# A nanobody against a Cro/CI family transcriptional regulator

A phenylalanine on a helix is the only aromatic residue at this site on the target, a Cro/CI family transcriptional regulator from Gammaproteobacteria. Around it lie a short glycine-valine-serine loop, a lysine, and a helical face rich in alanine and leucine.

Target sequence: MSPIEVAVKAVGSQAALARELGVSAPFVSQMVSGVKNVPPGLCRAIEALTGGEVTAEQLRPDVFERVATESAA

Starting nanobody: QVQLQESGGGLVQAGGSLRLSCAASGSLSNIINMGWYRQAPGKEREFVAAIFRDGDTDYADSVKGRFTISRDNAKNTVYLQMNSLKPEDTAVYYCAVLKYYSSIKRYWGQGTQVTVSS

A model of the two together, with the target as the first chain:
Amino acid sequence: MSPIEVAVKAVGSQAALARELGVSAPFVSQMVSGVKNVPPGLCRAIEALTGGEVTAEQLRPDVFERVATESAA
Amino acid sequence: QVQLQESGGGLVQAGGSLRLSCAASGSLSNIINMGWYRQAPGKEREFVAAIFRDGDTDYADSVKGRFTISRDNAKNTVYLQMNSLKPEDTAVYYCAVLKYYSSIKRYWGQGTQVTVSS
Repeated sequence: MSPIEVAVKAVGSQAALARELGVSAPFVSQMVSGVKNVPPGLCRAIEALTGGEVTAEQLRPDVFERVATESAA
Repeated sequence: QVQLQESGGGLVQAGGSLRLSCAASGSLSNIINMGWYRQAPGKEREFVAAIFRDGDTDYADSVKGRFTISRDNAKNTVYLQMNSLKPEDTAVYYCAVLKYYSSIKRYWGQGTQVTVSS
């Protein structure tokens, strides 16, 4: 399941995610199908909506730097 | 806090055009998108259009090809060019800003009336 599909399930539906993000339902459908990339500005909002289940790095790894630092100090 | 002021509404004949403006002020960091919603009497508020910081746009199917959203970054102003207007476009049009800082926050303008007569 793609990160955006996980986010849809976490919020409940494509329509619910569209309302939370201030976009049309087709906009979400296009992100789910892969026709449209997730806009960078939405990635942190989506992460917050999922309680961190989906991260901005997972949604757009080309935009967000991976956090590889362990807290093993 | 974000303050939004719409303008440009009015009465127009079917087939005509209007241009709505929304000037944003206040705390404008961390904006995800700016956009327009509309509400006809007795109906729920519905999404019309949005524009993102990178310039990508999104439109409701009912307005695609007729409405164009744009933004002037220097003025923090968003515009809605409405062409080929129909009576079913009659509604109060609301500007909206979506922000994220620790949670998603949405801000609304007071609305501007658009009336399309046949």

Every structure here is predicted, and every verdict on binding is computed from those structures, with nothing measured. Numbering runs sequentially along each chain and follows no antibody scheme.

At the start, the binder's CDR2 covers target F27, and its D56 forms a salt bridge with target K36. Framework F47 lies on the target's G22 to S24 loop, CDR1 reaches target L21, G41 and L42, and CDR3 spans from the backbone of target R19 and E20 to the helix carrying A45 and L49. Each design is made from the running best and compared with it.

## CDR2 and the F27 patch

Introducing F52L is predicted to raise binding to the target by a large margin. In CDR2, the phenylalanine rests against target V23, F27, P39 and L42, and the leucine keeps all but V23. A smaller, more flexible hydrophobic side chain may fit this nonpolar patch more comfortably, though the contacts alone do not explain the size of the gain. F52L is carried forward.

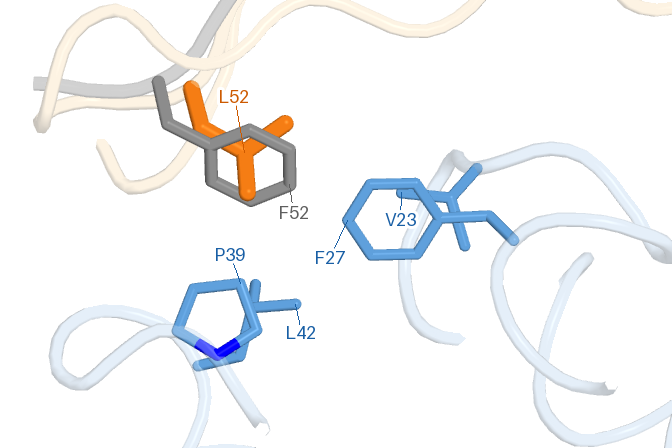
F52L beside target V23, F27, P39 and L42, with the old side chain in gray, the new one in orange and target residues in blue. The close-ups each come from a single predicted structure, whose polar contacts are dashed; the text counts only contacts that most of the models share.

## CDR3 and the target helices

The computed outcome of M34T with I104L is a more stable complex. Binder position 34, in CDR1, has no lasting contact with the target in either form. In CDR3, L104 lies against target A45 and L49 just as the isoleucine does. Moving the side-chain branch outward may suit that surface, or T34 may act through the nanobody's own fold, but the effects cannot be separated. Both mutations join the running best.

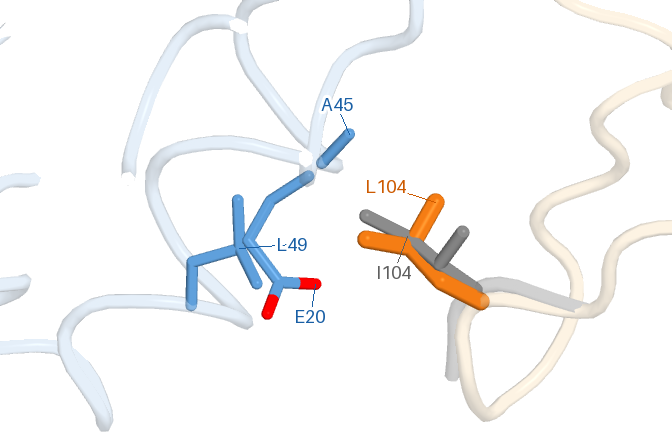
I104L with target E20, A45 and L49.

With Y59V, Y100I and L104A, the modelled complex seems far more loosely bound. In CDR2, V59 loses the tyrosine's faint touch on target S24. In CDR3, I100 sits on target A45 instead of R44 and A48, while A104 only grazes target E20 and L49 where the leucine covers A45 and L49. Thinner hydrophobic cover of the helix is a plausible cause, although no single mutation can be blamed. None is kept.

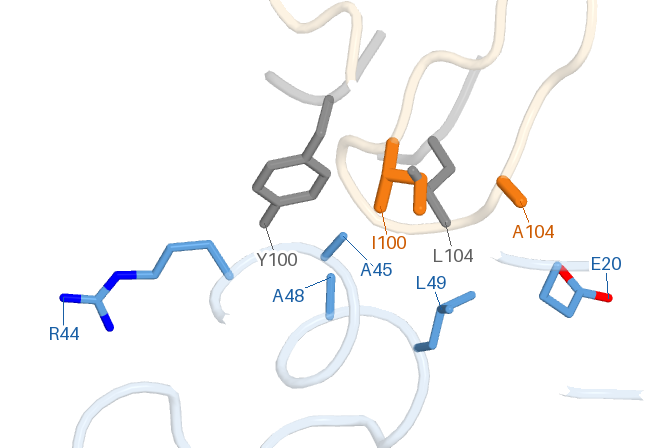
Y100I and L104A with target E20, R44, A45, A48 and L49.

The L98H form of the binder is predicted to grip the target less tightly. This CDR3 leucine rests on target L21, whereas the histidine lies against G22. Binder L104 gains contact with target E20, but binder F47 comes off G22 and binder R106 loses its hydrogen bond to the E20 backbone. The polar ring seems to give up a leucine-to-leucine contact and unsettle its neighbours, so L98 stays.

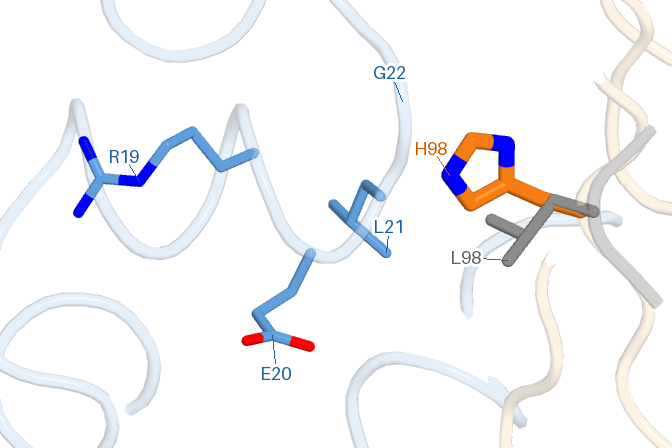
L98H with target R19, E20, L21 and G22.

## Polar contacts along target R19 to S24

The expected affinity of the R53D, Y59V and R106L variant sinks far below the running best. The CDR2 mutations remove light touches, from R53 on target G41 and from Y59 on target S24. In CDR3, R106 hydrogen-bonds to the backbone of target R19 and E20, and L106 finds no stable contact. Arginine suits the free carbonyls near a helix end, so its loss is a likely contributor, though it is not tested alone. The design is dropped.

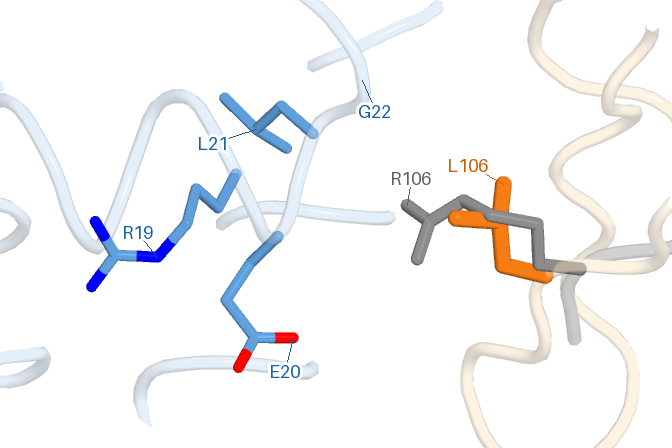
R106L with target R19, E20, L21 and G22.

Introducing R53N, D54E and D58G, all in CDR2, is predicted to lower binding sharply. The variant cannot be placed reliably on the target, so only the old contacts can be read. Binder R53 brushes target G41 and binder D54 brushes P39 and P40, while binder D58 hydrogen-bonds to both the backbone and side chain of S24 and leans on S24 and F27. Glycine has no side chain for this work, which makes D58G the leading suspect without isolating it. The running best stands.

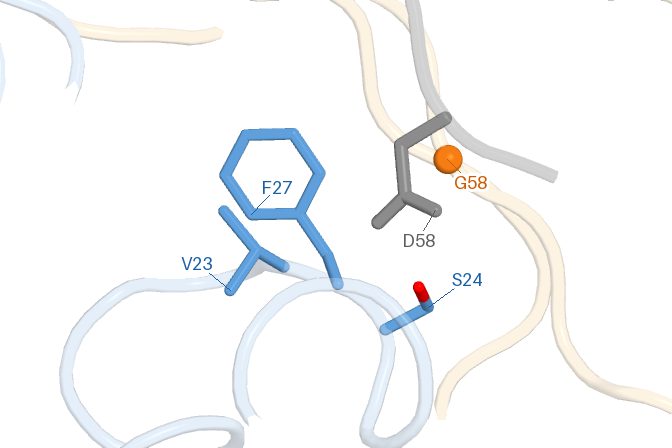
D58G with target V23, S24 and F27.

The computed outcome of L98R with R106N is a strongly destabilized complex. N106 loses the hydrogen bonds to the backbone of target R19 and E20, and R98 takes them over while giving up the leucine's contact with target L21. Supplying those bonds from another CDR3 position apparently does not make up for the original arrangement. Neither mutation is retained.

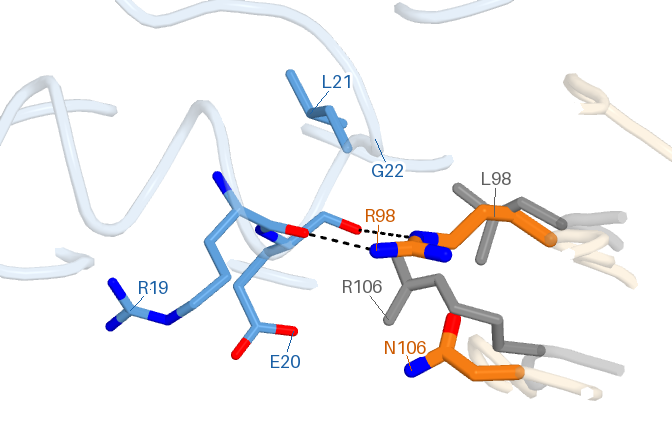
L98R and R106N with target R19, E20, L21 and G22.

With D58T, the predicted complex seems more loosely bound. The threonine still hydrogen-bonds to the backbone and side chain of target S24 and still meets F27, while its other packing moves from S24 to V23. Binder L52 even gains contact with target F27 in this comparison. The contacts do not explain the decline, though a charged carboxylate may accept stronger hydrogen bonds than a hydroxyl. D58 stays.

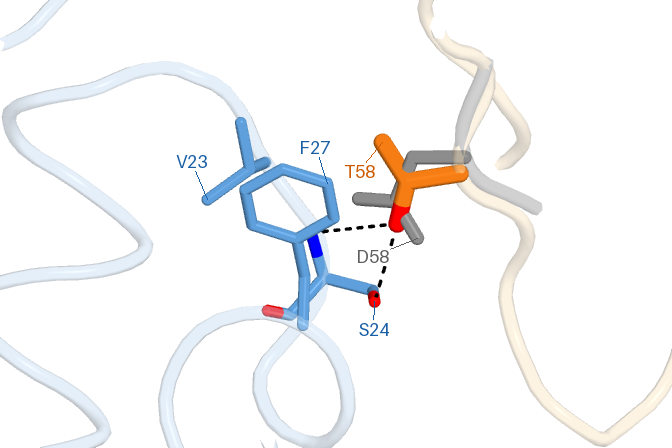
D58T with target V23, S24 and F27.

## Around target G41 and L42

The R53Y form of the binder grips the target less tightly in the prediction. The CDR2 arginine only skims target G41, and the tyrosine makes no lasting contact. So small a loss explains little, and the bulky ring may instead disturb the binder's own loop. The mutation is not kept.

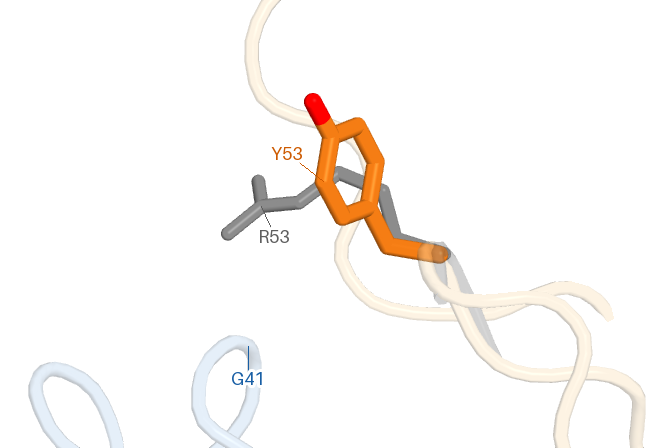
R53Y with target G41.

The N33L variant's predicted affinity rises above the running best. In CDR1, the asparagine hydrogen-bonds to the backbone of target L21 and G22, whereas the leucine lightly touches L21, G22, V23 and L42. Nearby, binder I32 gains packing on target L42, and framework Y37 now rests on target G22 and hydrogen-bonds to its backbone, although binder R106 lets go of R19. A nonpolar residue may let the binder settle better against this largely hydrophobic spot. N33L is carried forward.

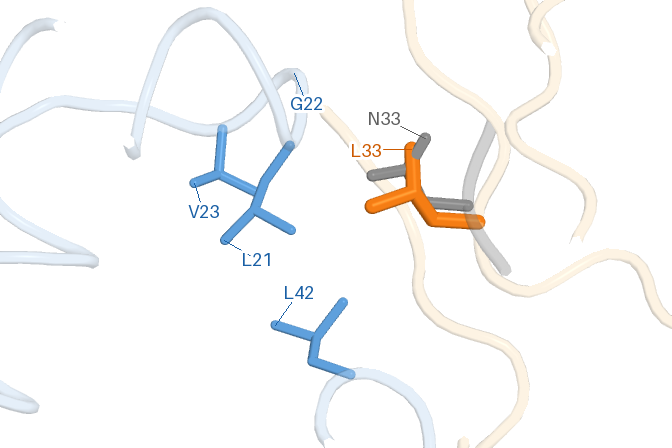
N33L with target L21, G22, V23 and L42.

## The helical face from G41 to L49

Introducing Y100L is expected to leave binding about the same. The CDR3 tyrosine lies against target R44 and A48, and the leucine holds R44 alone, while binder I32 slips off target L42. The aromatic ring and its hydroxyl therefore look dispensable. With no clear gain, the running best keeps Y100.

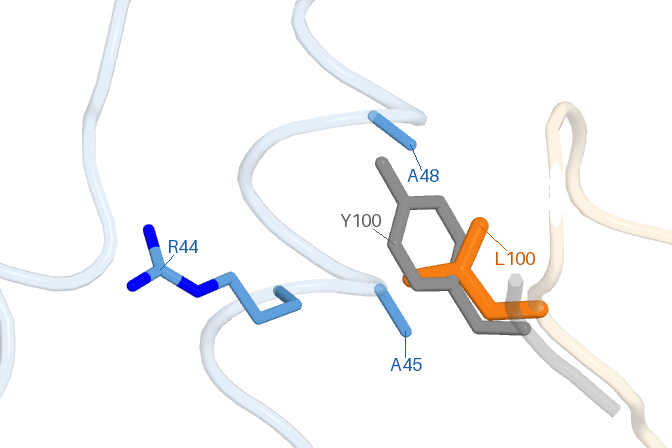
Y100L with target R44, A45 and A48.

The modelled outcome of Y100T is a less stable complex. The threonine meets target A45 in place of R44 and A48. Binder I32 again leaves target L42, but that also happens with the tolerated leucine, so it is unlikely to be the cause. More probably, a short, polar, beta-branched side chain fails to reach R44. Y100 stays.

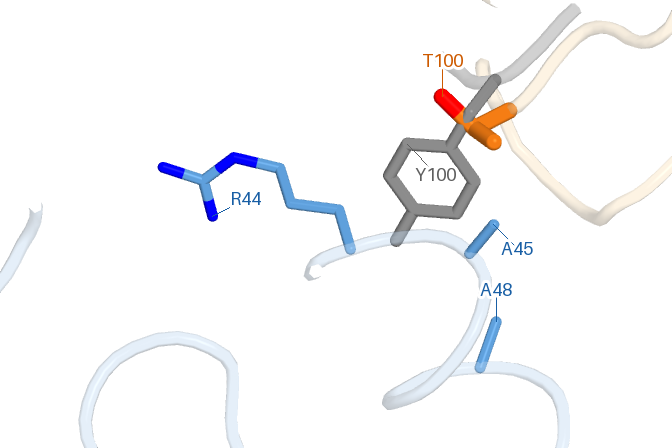
Y100T with target R44, A45 and A48.

With R53S, the computed complex seems just as tightly bound. The serine loses the arginine's marginal contact with target G41 at no evident cost. Neither that contact nor the positive charge appears necessary, which suggests that the R53Y penalty comes from the tyrosine itself. The running best retains R53.

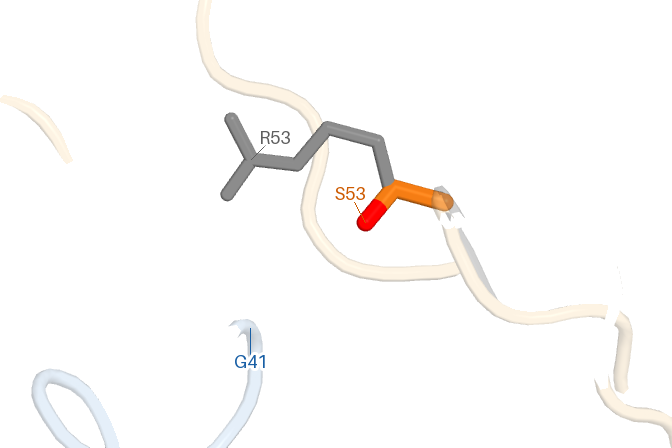
R53S with target G41.

The I32Q, Y59H and S102R form of the binder is predicted to grip the target more tightly. In CDR1, Q32 lies on target G41 where the isoleucine lies on L42. H59 in CDR2 loses a slight touch on target S24, and CDR3 position 102 has no settled contact before or after. Glutamine may suit the exposed backbone around a glycine, but the credit belongs to the set as a whole. All three are carried forward.

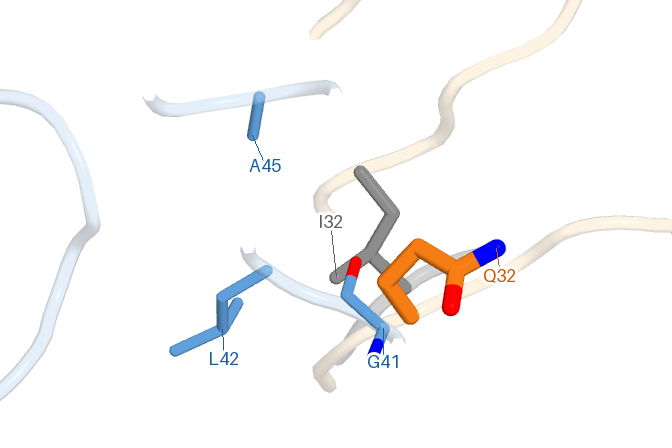
I32Q with target G41, L42 and A45.

The L104Y variant's computed affinity sinks far below the running best. The tyrosine keeps target L49 and adds a hydrogen bond to the backbone of target E20, but it loses A45, and binder D58 no longer packs against target S24. The ring is probably too large for this spot and may shift the binder, at a cost the new bond does not repay. L104 stays.

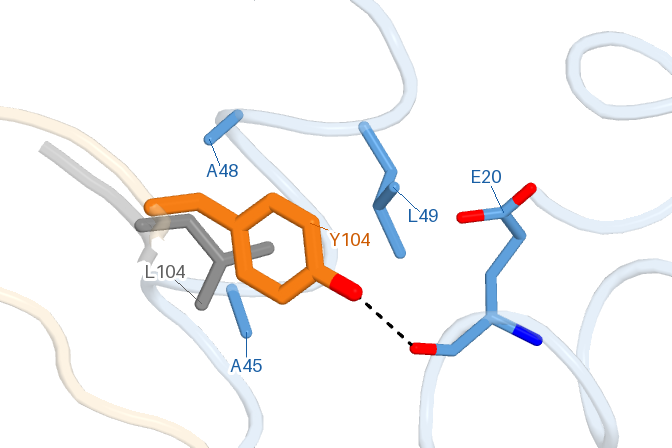
L104Y with target E20, A45, A48 and L49.

## Where CDR1 meets CDR2

Introducing L33Y and L52K is predicted to lower binding greatly. No trustworthy bound arrangement emerges, so the new contacts are unknown. In the running best, L33 sits lightly among target L21, G22, V23 and L42, and L52 covers target F27, P39 and L42. Tyrosine may crowd the first site, and lysine would bring a charge onto the nonpolar second. Either or both could be responsible, and neither is kept.

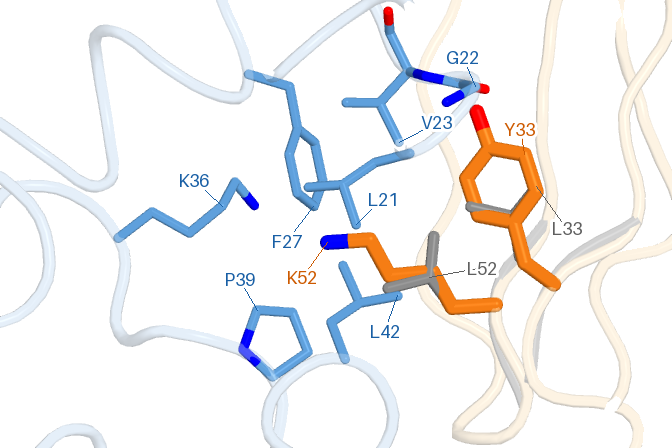
L33Y and L52K laid onto the earlier design's pose, with target L21, G22, V23, F27, K36, P39 and L42.

## The whole interface

The best design overall carries I32Q, N33L, M34T, F52L, Y59H, S102R and I104L. It is predicted to bind far better than the start, and its interface is modelled with confidence.

Final nanobody: QVQLQESGGGLVQAGGSLRLSCAASGSLSNIQLTGWYRQAPGKEREFVAAILRDGDTDHADSVKGRFTISRDNAKNTVYLQMNSLKPEDTAVYYCAVLKYYRSLKRYWGQGTQVTVSS

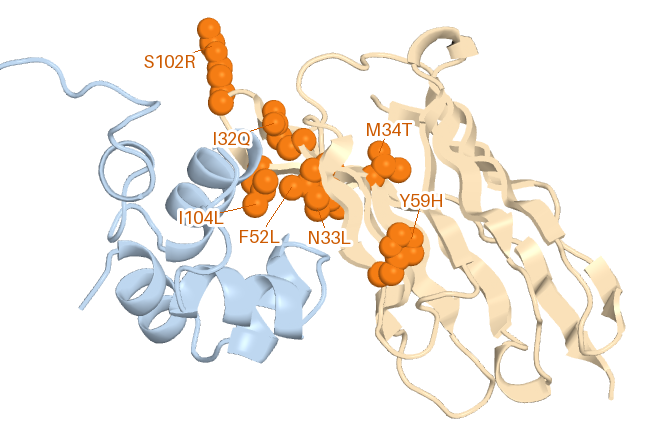
The final complex, with the target in pale blue, the binder in pale orange and side chains that differ from the start as orange spheres.

The predictions favor medium-sized aliphatic side chains on this target's nonpolar surfaces. Leucine is preferred to phenylalanine at binder position 52, against target F27, P39 and L42, and to asparagine at binder position 33. Leucine also serves at binder position 104, against target A45 and L49. Binder position 100 appears to need enough reach to meet target R44, which tyrosine and leucine both provide.

Around these, the favored design keeps polar anchors, with binder D58 on target S24 and binder R106 on the backbone of target E20 and L21. It also has binder D56 paired with target K36, Q32 on target G41, and framework Y37 and F47 on the target's G22 loop, although none of these is tested alone. Binder position 53 tolerates a small polar residue.

The predictions disfavor tyrosine at binder positions 53 and 104, threonine at 58 and 100, and histidine at 98. On the less direct evidence of combined mutations, they also argue against removing the D58 or R106 side chains, shrinking 104 to alanine, enlarging 33, or placing a positive charge at 52 or 98. At this site, a well-fitting hydrophobic side chain often appears to count for more than an added hydrogen bond.